A binder for this bacterial HTH arsR-type domain-containing protein faced a mixed chemical problem: it had to cover nonpolar side chains on helices and loops while accommodating the charged groups among them. The starting point was a helical minibinder of 77 residues. Every structure and outcome described here was computed, and none was confirmed by experiment.

Target sequence: MRDSGSVRVEDLAELSEAECEMLEECKALANRTRLQILHWLKEPHANFAELEQDSAELGVCVGLIQRRAGTSASTISAHLAVLQRAGFLIATRRGQWTYYRRDEARIRHFTDRLHRVL

Starting binder: MKSILEKAKEIAYEKVQDVIDEDASIEAKISVFIKIYQLIVEEYGEDNEEEIDRVFEKTMVYMFKLFKLLQRKRKKQ

In silico complex, binder last:
């Protein structure tokens, strides 16, 4: 360490691959609507009164999520894509409909890693 | 006249001290993350998602690097 007292960002090592992955996961969670979606999908039967019995094991369809959130279909689809890309959601297509559910193992892996890093 | 990025880094520096302790819960650590995000959203407004994401990303990079530096210092005592 060459500086007398201040931390300078340019003197810090580059982020590791794991830290970069965690940054992308944190960015996916840094949105009120996306956090709310994850919360609703934790208890689908409690949070979606119109949940169809014959598809409930696949998760919740985009239309129900969009109606619960009260925003545009394109906005909800973008949020779901971000969460899926980060690994927090599993998408299943049946016919013309896409259903989303939480990937609990990947979410637990993220929270375990967050605990170790922070 | 500090930029929002500078304000966010100052908050990160202050709050990282509160959670660097081994006894800090995961909830306390996540709360720092959420408080930084809330500050950025309050400054830019929810309609500025691109700017919010950019500032948040830079602040998180700073926070991760700062956390590593401070933990290394504590282990050298």
């Amino acid at each position: 360490m060459r500086d007398s007292g201040s931390v300078r960002v340019e003197d810090l090592a580059e982020l590791s691959e794991a830290e970069c992955e965690m940054l992308e996961e944190c960015k996916a969670l840094a949105n009120r609507t996306r956090l709310q979606i994850l919360h609703w999908l934790k208890e689908p039967h409690a949070n979606f009164a119109e949940l169809e019995q014959d598809s409930a094991e696949l998760g919740v369809c985009v239309g129900l999520i969009q109606r619960r959130a009260g925003t545009s279909a394109s906005t909800i689809s973008a949020h779901l894509a971000v969460l899926q890309r980060a690994g927090f959601l599993i998408a299943t297509r049946r016919g013309q409909w896409t259903y989303y559910r939480r990937d609990e193992a990947r979410i637990r892996h993220f929270t375990d890693r967050l605990h170790r890093v922070l | 006249m500090k930029s929002i990025l500078e304000k966010a880094k100052e908050i990160a520096y202050e709050k990282v001290q509160d959670v660097i302790d081994e006894d800090a819960s995961i909830e306390a650590k996540i709360s720092v993350f959420i408080k930084i995000y809330q500050l950025i959203v309050e400054e830019y407004g929810e309609d500025n998602e691109e700017e919010i994401d950019r500032v948040f990303e830079k602040t998180m990079v700073y926070m991760f690097k700062l956390f590593k530096l401070l933990q290394r210092k504590r282990k050298k005592q």

In the starting model, the binder's second helix lay against target C26, A30, N31 and the C-terminal stretch around L114 and L118. Its third helix ran from target K27 past L23 to V7 and V9. Each candidate carried one or more swaps in the binder and was compared with the incumbent, the best design up to that point.

L66M was expected to leave the strength of the complex about unchanged. Binder L66, on the third helix, had rested against target V7, whereas methionine made no lasting contact. That contact appeared dispensable, at least with another sizeable nonpolar residue in place. The starting design remained the incumbent.

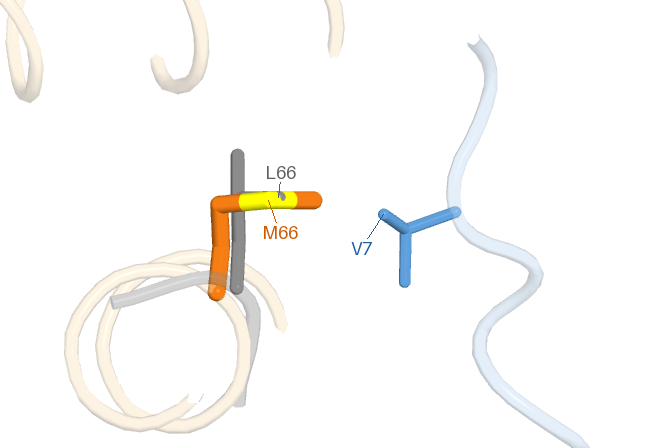
The L66M swap is shown near target V7, with the old side chain gray, the new one orange and target residues blue. Only one of the repeated predictions is pictured each time, with dashes for its possible hydrogen bonds; the text counts only contacts that most of the models share.

For F64Y, the predicted result was a loss of binding relative to the incumbent. Binder F64, also on the third helix, had nestled among target M22, L23 and L118; with tyrosine, the binder could not be placed reliably. The added hydroxyl was probably hard to accommodate in such greasy surroundings. Phenylalanine stayed.

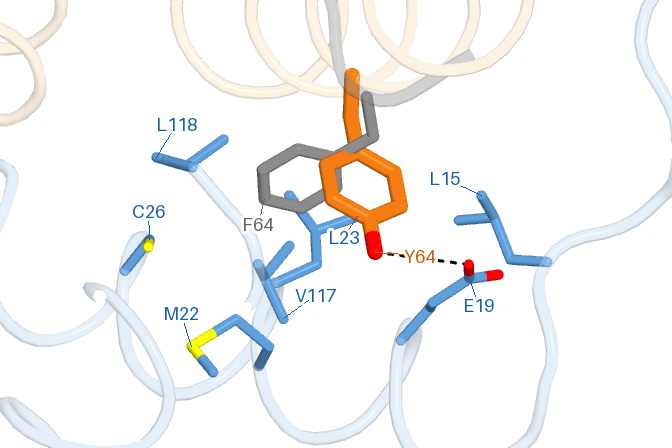
F64Y is shown with target M22, L23, L118 and their neighbors.

The K65F candidate seemed, in the model, to bind less strongly than the incumbent. The neighboring binder lysine had lain against target L12 and L15, but phenylalanine gave no trustworthy arrangement of the complex. Nearby leucines were not enough to make a ring welcome, perhaps because the position needed a flexible chain with a polar tip. The swap was dropped.

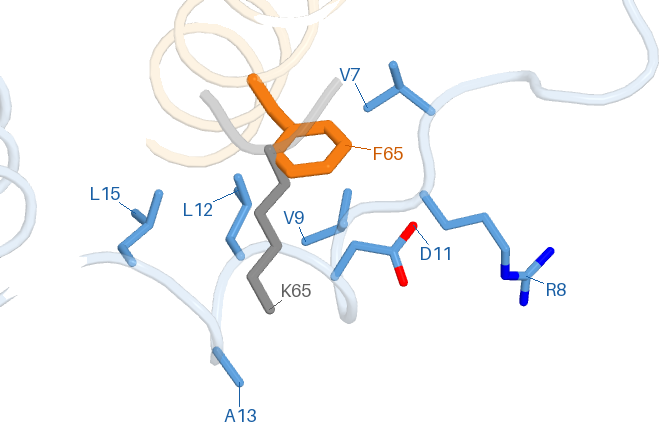
K65F is shown with target V7, R8, L12 and L15.

Introduced into the second helix, Y37S improved the predicted affinity. The tyrosine had leaned on target A30 and N31. Serine instead formed a hydrogen bond to the backbone of A30, and binder I34 gained contact with that same alanine. A short hydroxyl-bearing side chain may have let the helix settle closer to this target loop. This candidate became the incumbent.

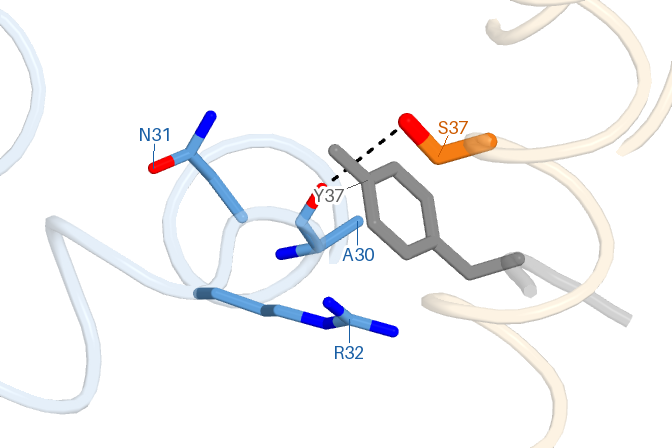
Y37S is shown with target A30, N31 and R32.

With F56M and E57Y together on the third helix, the binder was predicted to hold the target far more loosely. Binder F56 had covered target K27 and A30, while E57 had sat near the like charge of target E24. The pair yielded no dependable binding geometry, so any relief from removing that repulsion went unseen. This candidate could not separate the effects of its swaps, and both were discarded.

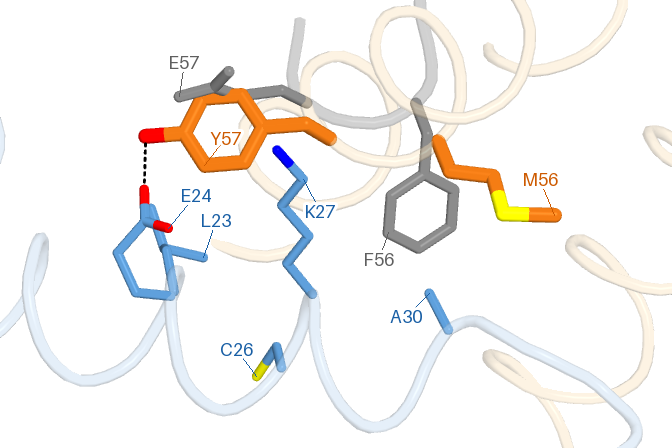
F56M and E57Y are shown with target L23, E24, C26, K27 and A30.

The computed effect of I34V was stronger engagement of the target. On the second helix, isoleucine had touched target A30 and L35, and valine kept only A30 in this model. The contacts did not explain the gain, though a smaller branched residue may have fitted more comfortably. Valine was carried forward.

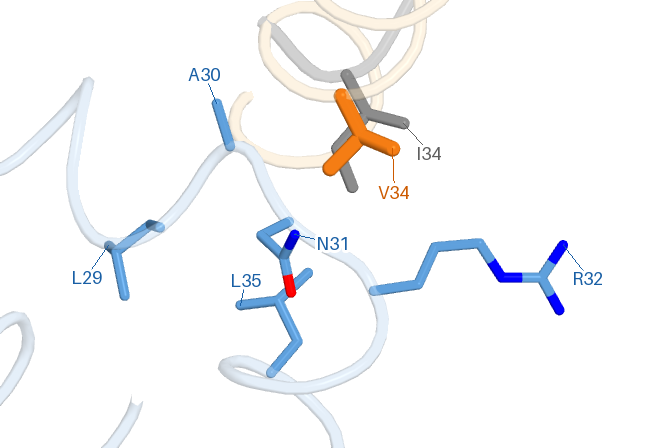
I34V is shown with target A30, L35 and the residues around them.

I26L was expected to weaken the complex. Binder I26, earlier on the second helix, had reached target T111, L114 and H115, whereas leucine retained only T111. The two residues are equal in size, so the branch point probably mattered, with isoleucine directing its carbons toward more of the target's C-terminal helix. The incumbent stood.

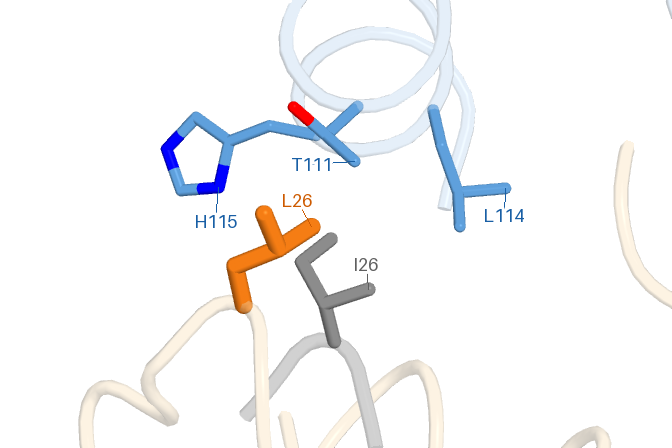
I26L is shown with target T111, L114 and H115.

For F67Y, the calculation returned a gain in binding. Both rings, on the third helix, lay against target V117 and L118, and binder V19 now touched L118 too. No new hydrogen bond accounted for the improvement. Unlike position 64, this position may have left room for a hydroxyl to face water. The swap joined the incumbent.

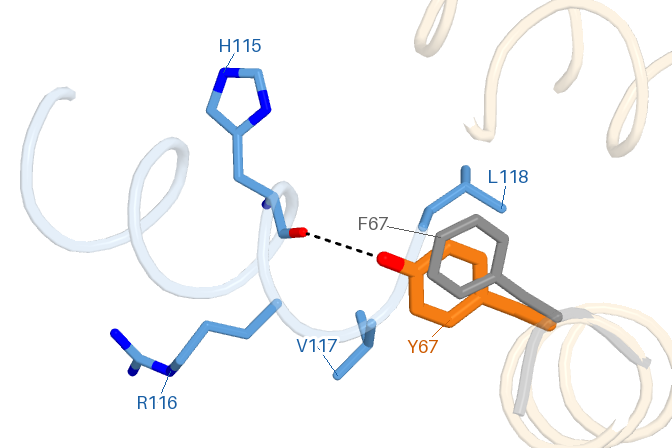
F67Y is shown with target H115 through L118.

The I20V candidate appeared to bind about as strongly as the incumbent in the prediction. Binder I20, on the first helix, had only grazed target L118, and valine made no persistent contact. There was apparently little to lose at this fringe, and isoleucine stayed.

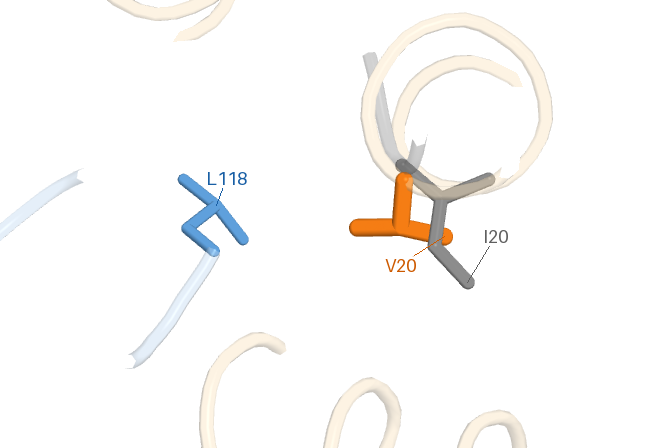
I20V is shown with target L118.

F56L, introduced alone, severely compromised the predicted affinity. The binder's phenylalanine had spread over target C26, K27 and A30, and with leucine no convincing complex emerged. Nonpolar character alone was insufficient, suggesting that this stretch of target helix needed a broad, flat ring. The candidate was set aside.

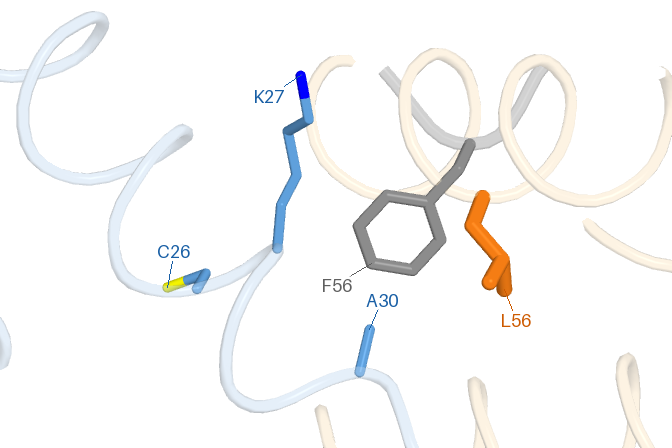
F56L is shown with target C26, K27 and A30.

Once V19I was in place, the modelled binder gripped the target more tightly. Both residues, on the first helix, touched target L118. Elsewhere, binder F64 gained L118 while losing L23, and binder K65 picked up target L15. The extra carbon may have filled out the packing around the target's terminal leucine, although the other adjustments could also have contributed. This became the incumbent.

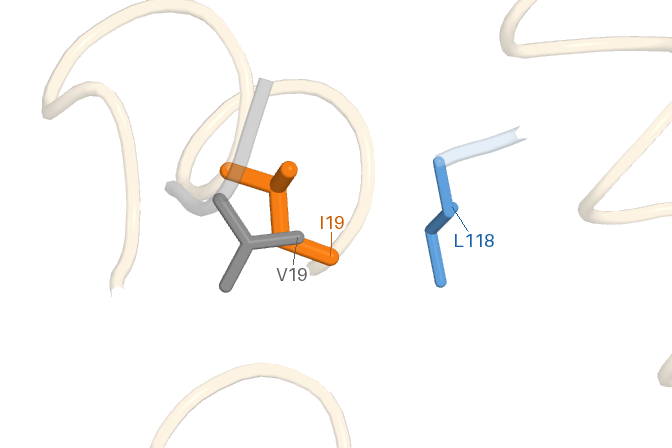
V19I is shown with target L118.

The effect of M60L was a large drop in computed binding. On the third helix, leucine still met target L23 as methionine had, but the binder shifted on the target. A new hydrogen bond from binder Y67 to the backbone of target L118 did not rescue it. Methionine's slender, unbranched chain probably fitted where a forked one could not, and it was kept.

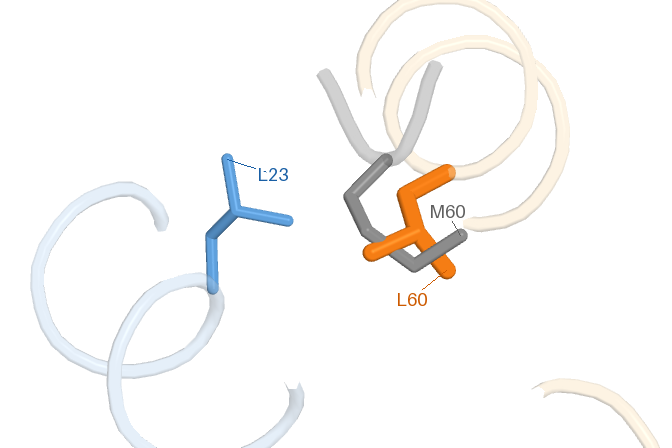
M60L is shown with target L23.

F33I was expected to make the complex weaker. From the second helix, binder F33 had bridged target C26 and A30 to L114 and L118; isoleucine reached only C26. Binder I30 also lost target L29, and binder F64 lost L118. The ring seemed to tie two separate segments of the target together and support the packing beside it. The swap was not retained.

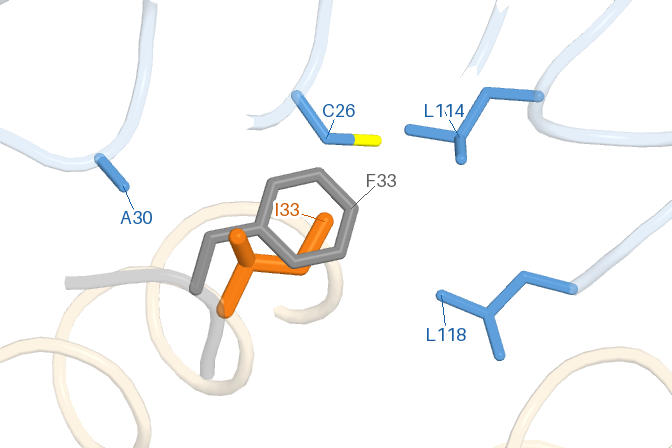
F33I is shown with target C26, A30, L114 and L118.

For V34H, predicted binding fell below the incumbent's. By this stage the binder's valine touched target A30, R32 and L35. Histidine kept only R32, although binder F64 regained target L23. Taken with I34V, this suggested a preference for a compact nonpolar side chain over a larger or more polar one. Valine stayed.

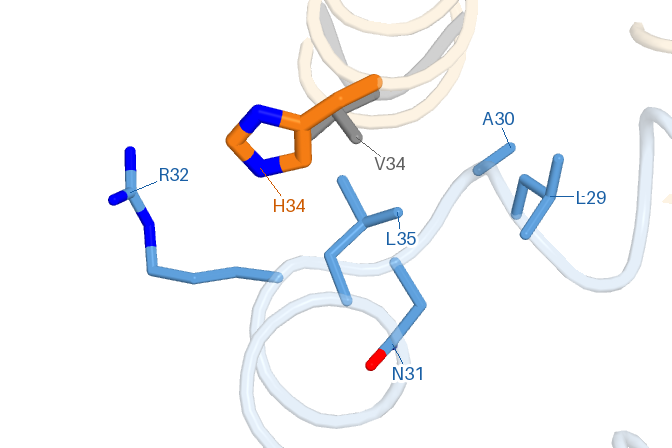
V34H is shown with target A30, R32 and L35.

The L66A candidate seemed to bind far less strongly in the calculation. Alanine lost target V7; meanwhile binder F64 exchanged target L15 for M22, and binder E57 gained L23. Methionine had also lost V7, without penalty in an earlier background, so that contact alone was a poor explanation. Bulk at position 66 may have supported the binder's own packing. Leucine was kept.

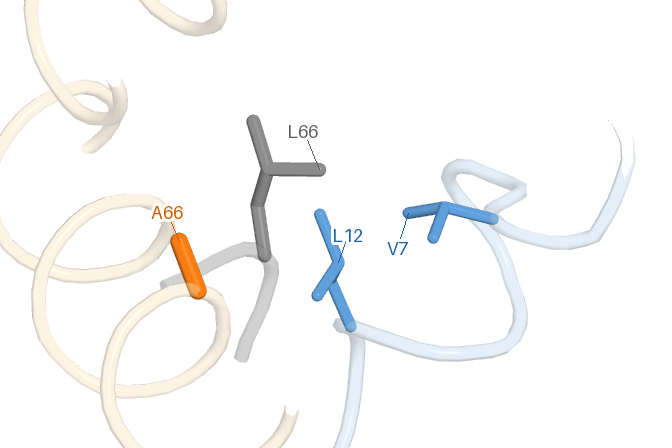
L66A is shown with target V7 and L12.

Introduced together, Q38E and K65R raised the predicted affinity. On the second helix, glutamate turned a hydrogen bond with target R32 into a salt bridge, a natural match for that positive charge. On the third, arginine left the lysine's partners, target L12 and L15, to lie against V7 and form a hydrogen bond with the backbone of R8. Binder E57 and K58 took up L12, and E57 also touched L23, while binder F64 lost L15 and binder K68 lost its salt bridge to target E19. Neither swap could be credited alone, and both entered the incumbent.

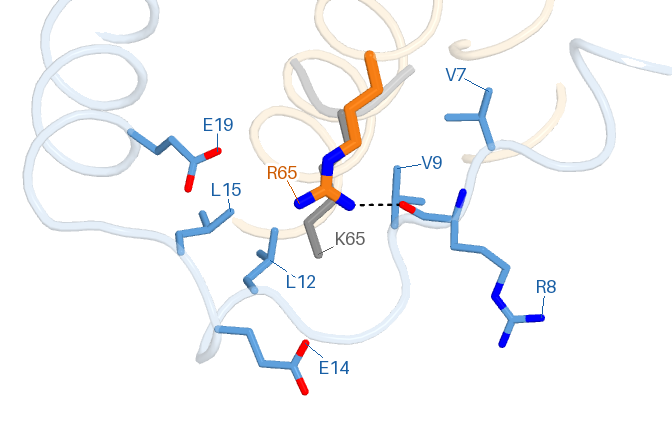
K65R is shown with target V7, R8, L12 and L15.

With F56I, the binder was modelled as holding the target much more loosely. Where phenylalanine had covered target C26, K27 and A30, isoleucine merely brushed K27, and the binder moved. Binder I19 lost target L118, F33 lost L114 and E57 lost L12, and new contacts from binder V34, M60 and R65 did not compensate. Every aliphatic replacement tried here had fared badly, supporting the inference that the ring helped seat the whole binder. The incumbent stood.

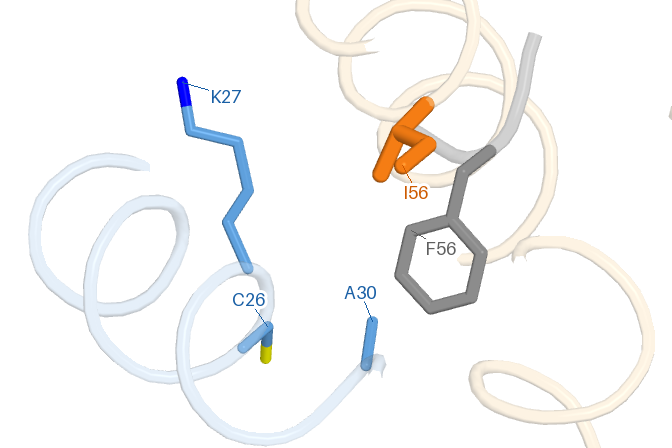
F56I is shown with target C26, K27 and A30.

The best design overall carried V19I, I34V, Y37S, Q38E, K65R and F67Y. It was predicted to bind far better than the start, with a confidently modelled interface.

Final binder: MKSILEKAKEIAYEKVQDIIDEDASIEAKISVFVKISELIVEEYGEDNEEEIDRVFEKTMVYMFRLYKLLQRKRKKQ

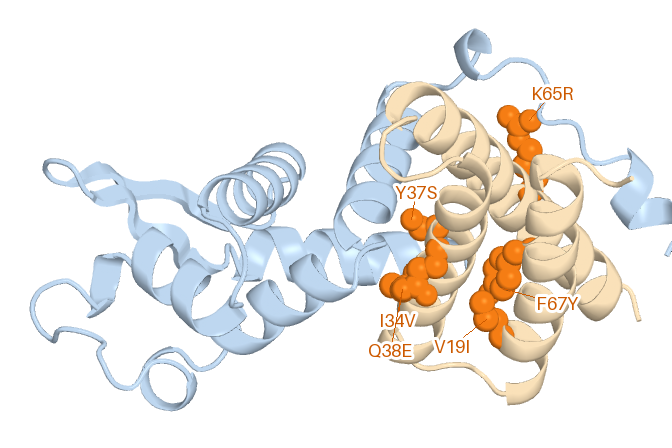
The whole final complex is shown with the target pale blue, the binder pale orange and side chains that differ from the start as orange spheres.

The predictions favored a closely shaped nonpolar center: phenylalanine at binder positions 33, 56 and 64, covering target C26, K27, A30, M22 and the C-terminal residues, with methionine at 60 against target L23. Around the target's C-terminal end, they preferred isoleucine at binder 19 and 26 and tyrosine at 67. Near target A30, small residues did best, namely valine at binder 34 and a backbone-bonding serine at 37. Glutamate at binder 38, facing target R32, and arginine at 65, reaching the backbone of target R8, were favored as a pair. The changes to avoid were aliphatic replacements at binder 33 or 56, leucine at 26 or 60, a hydroxyl at 64, histidine at 34, phenylalanine at 65 and trimming 66 to alanine.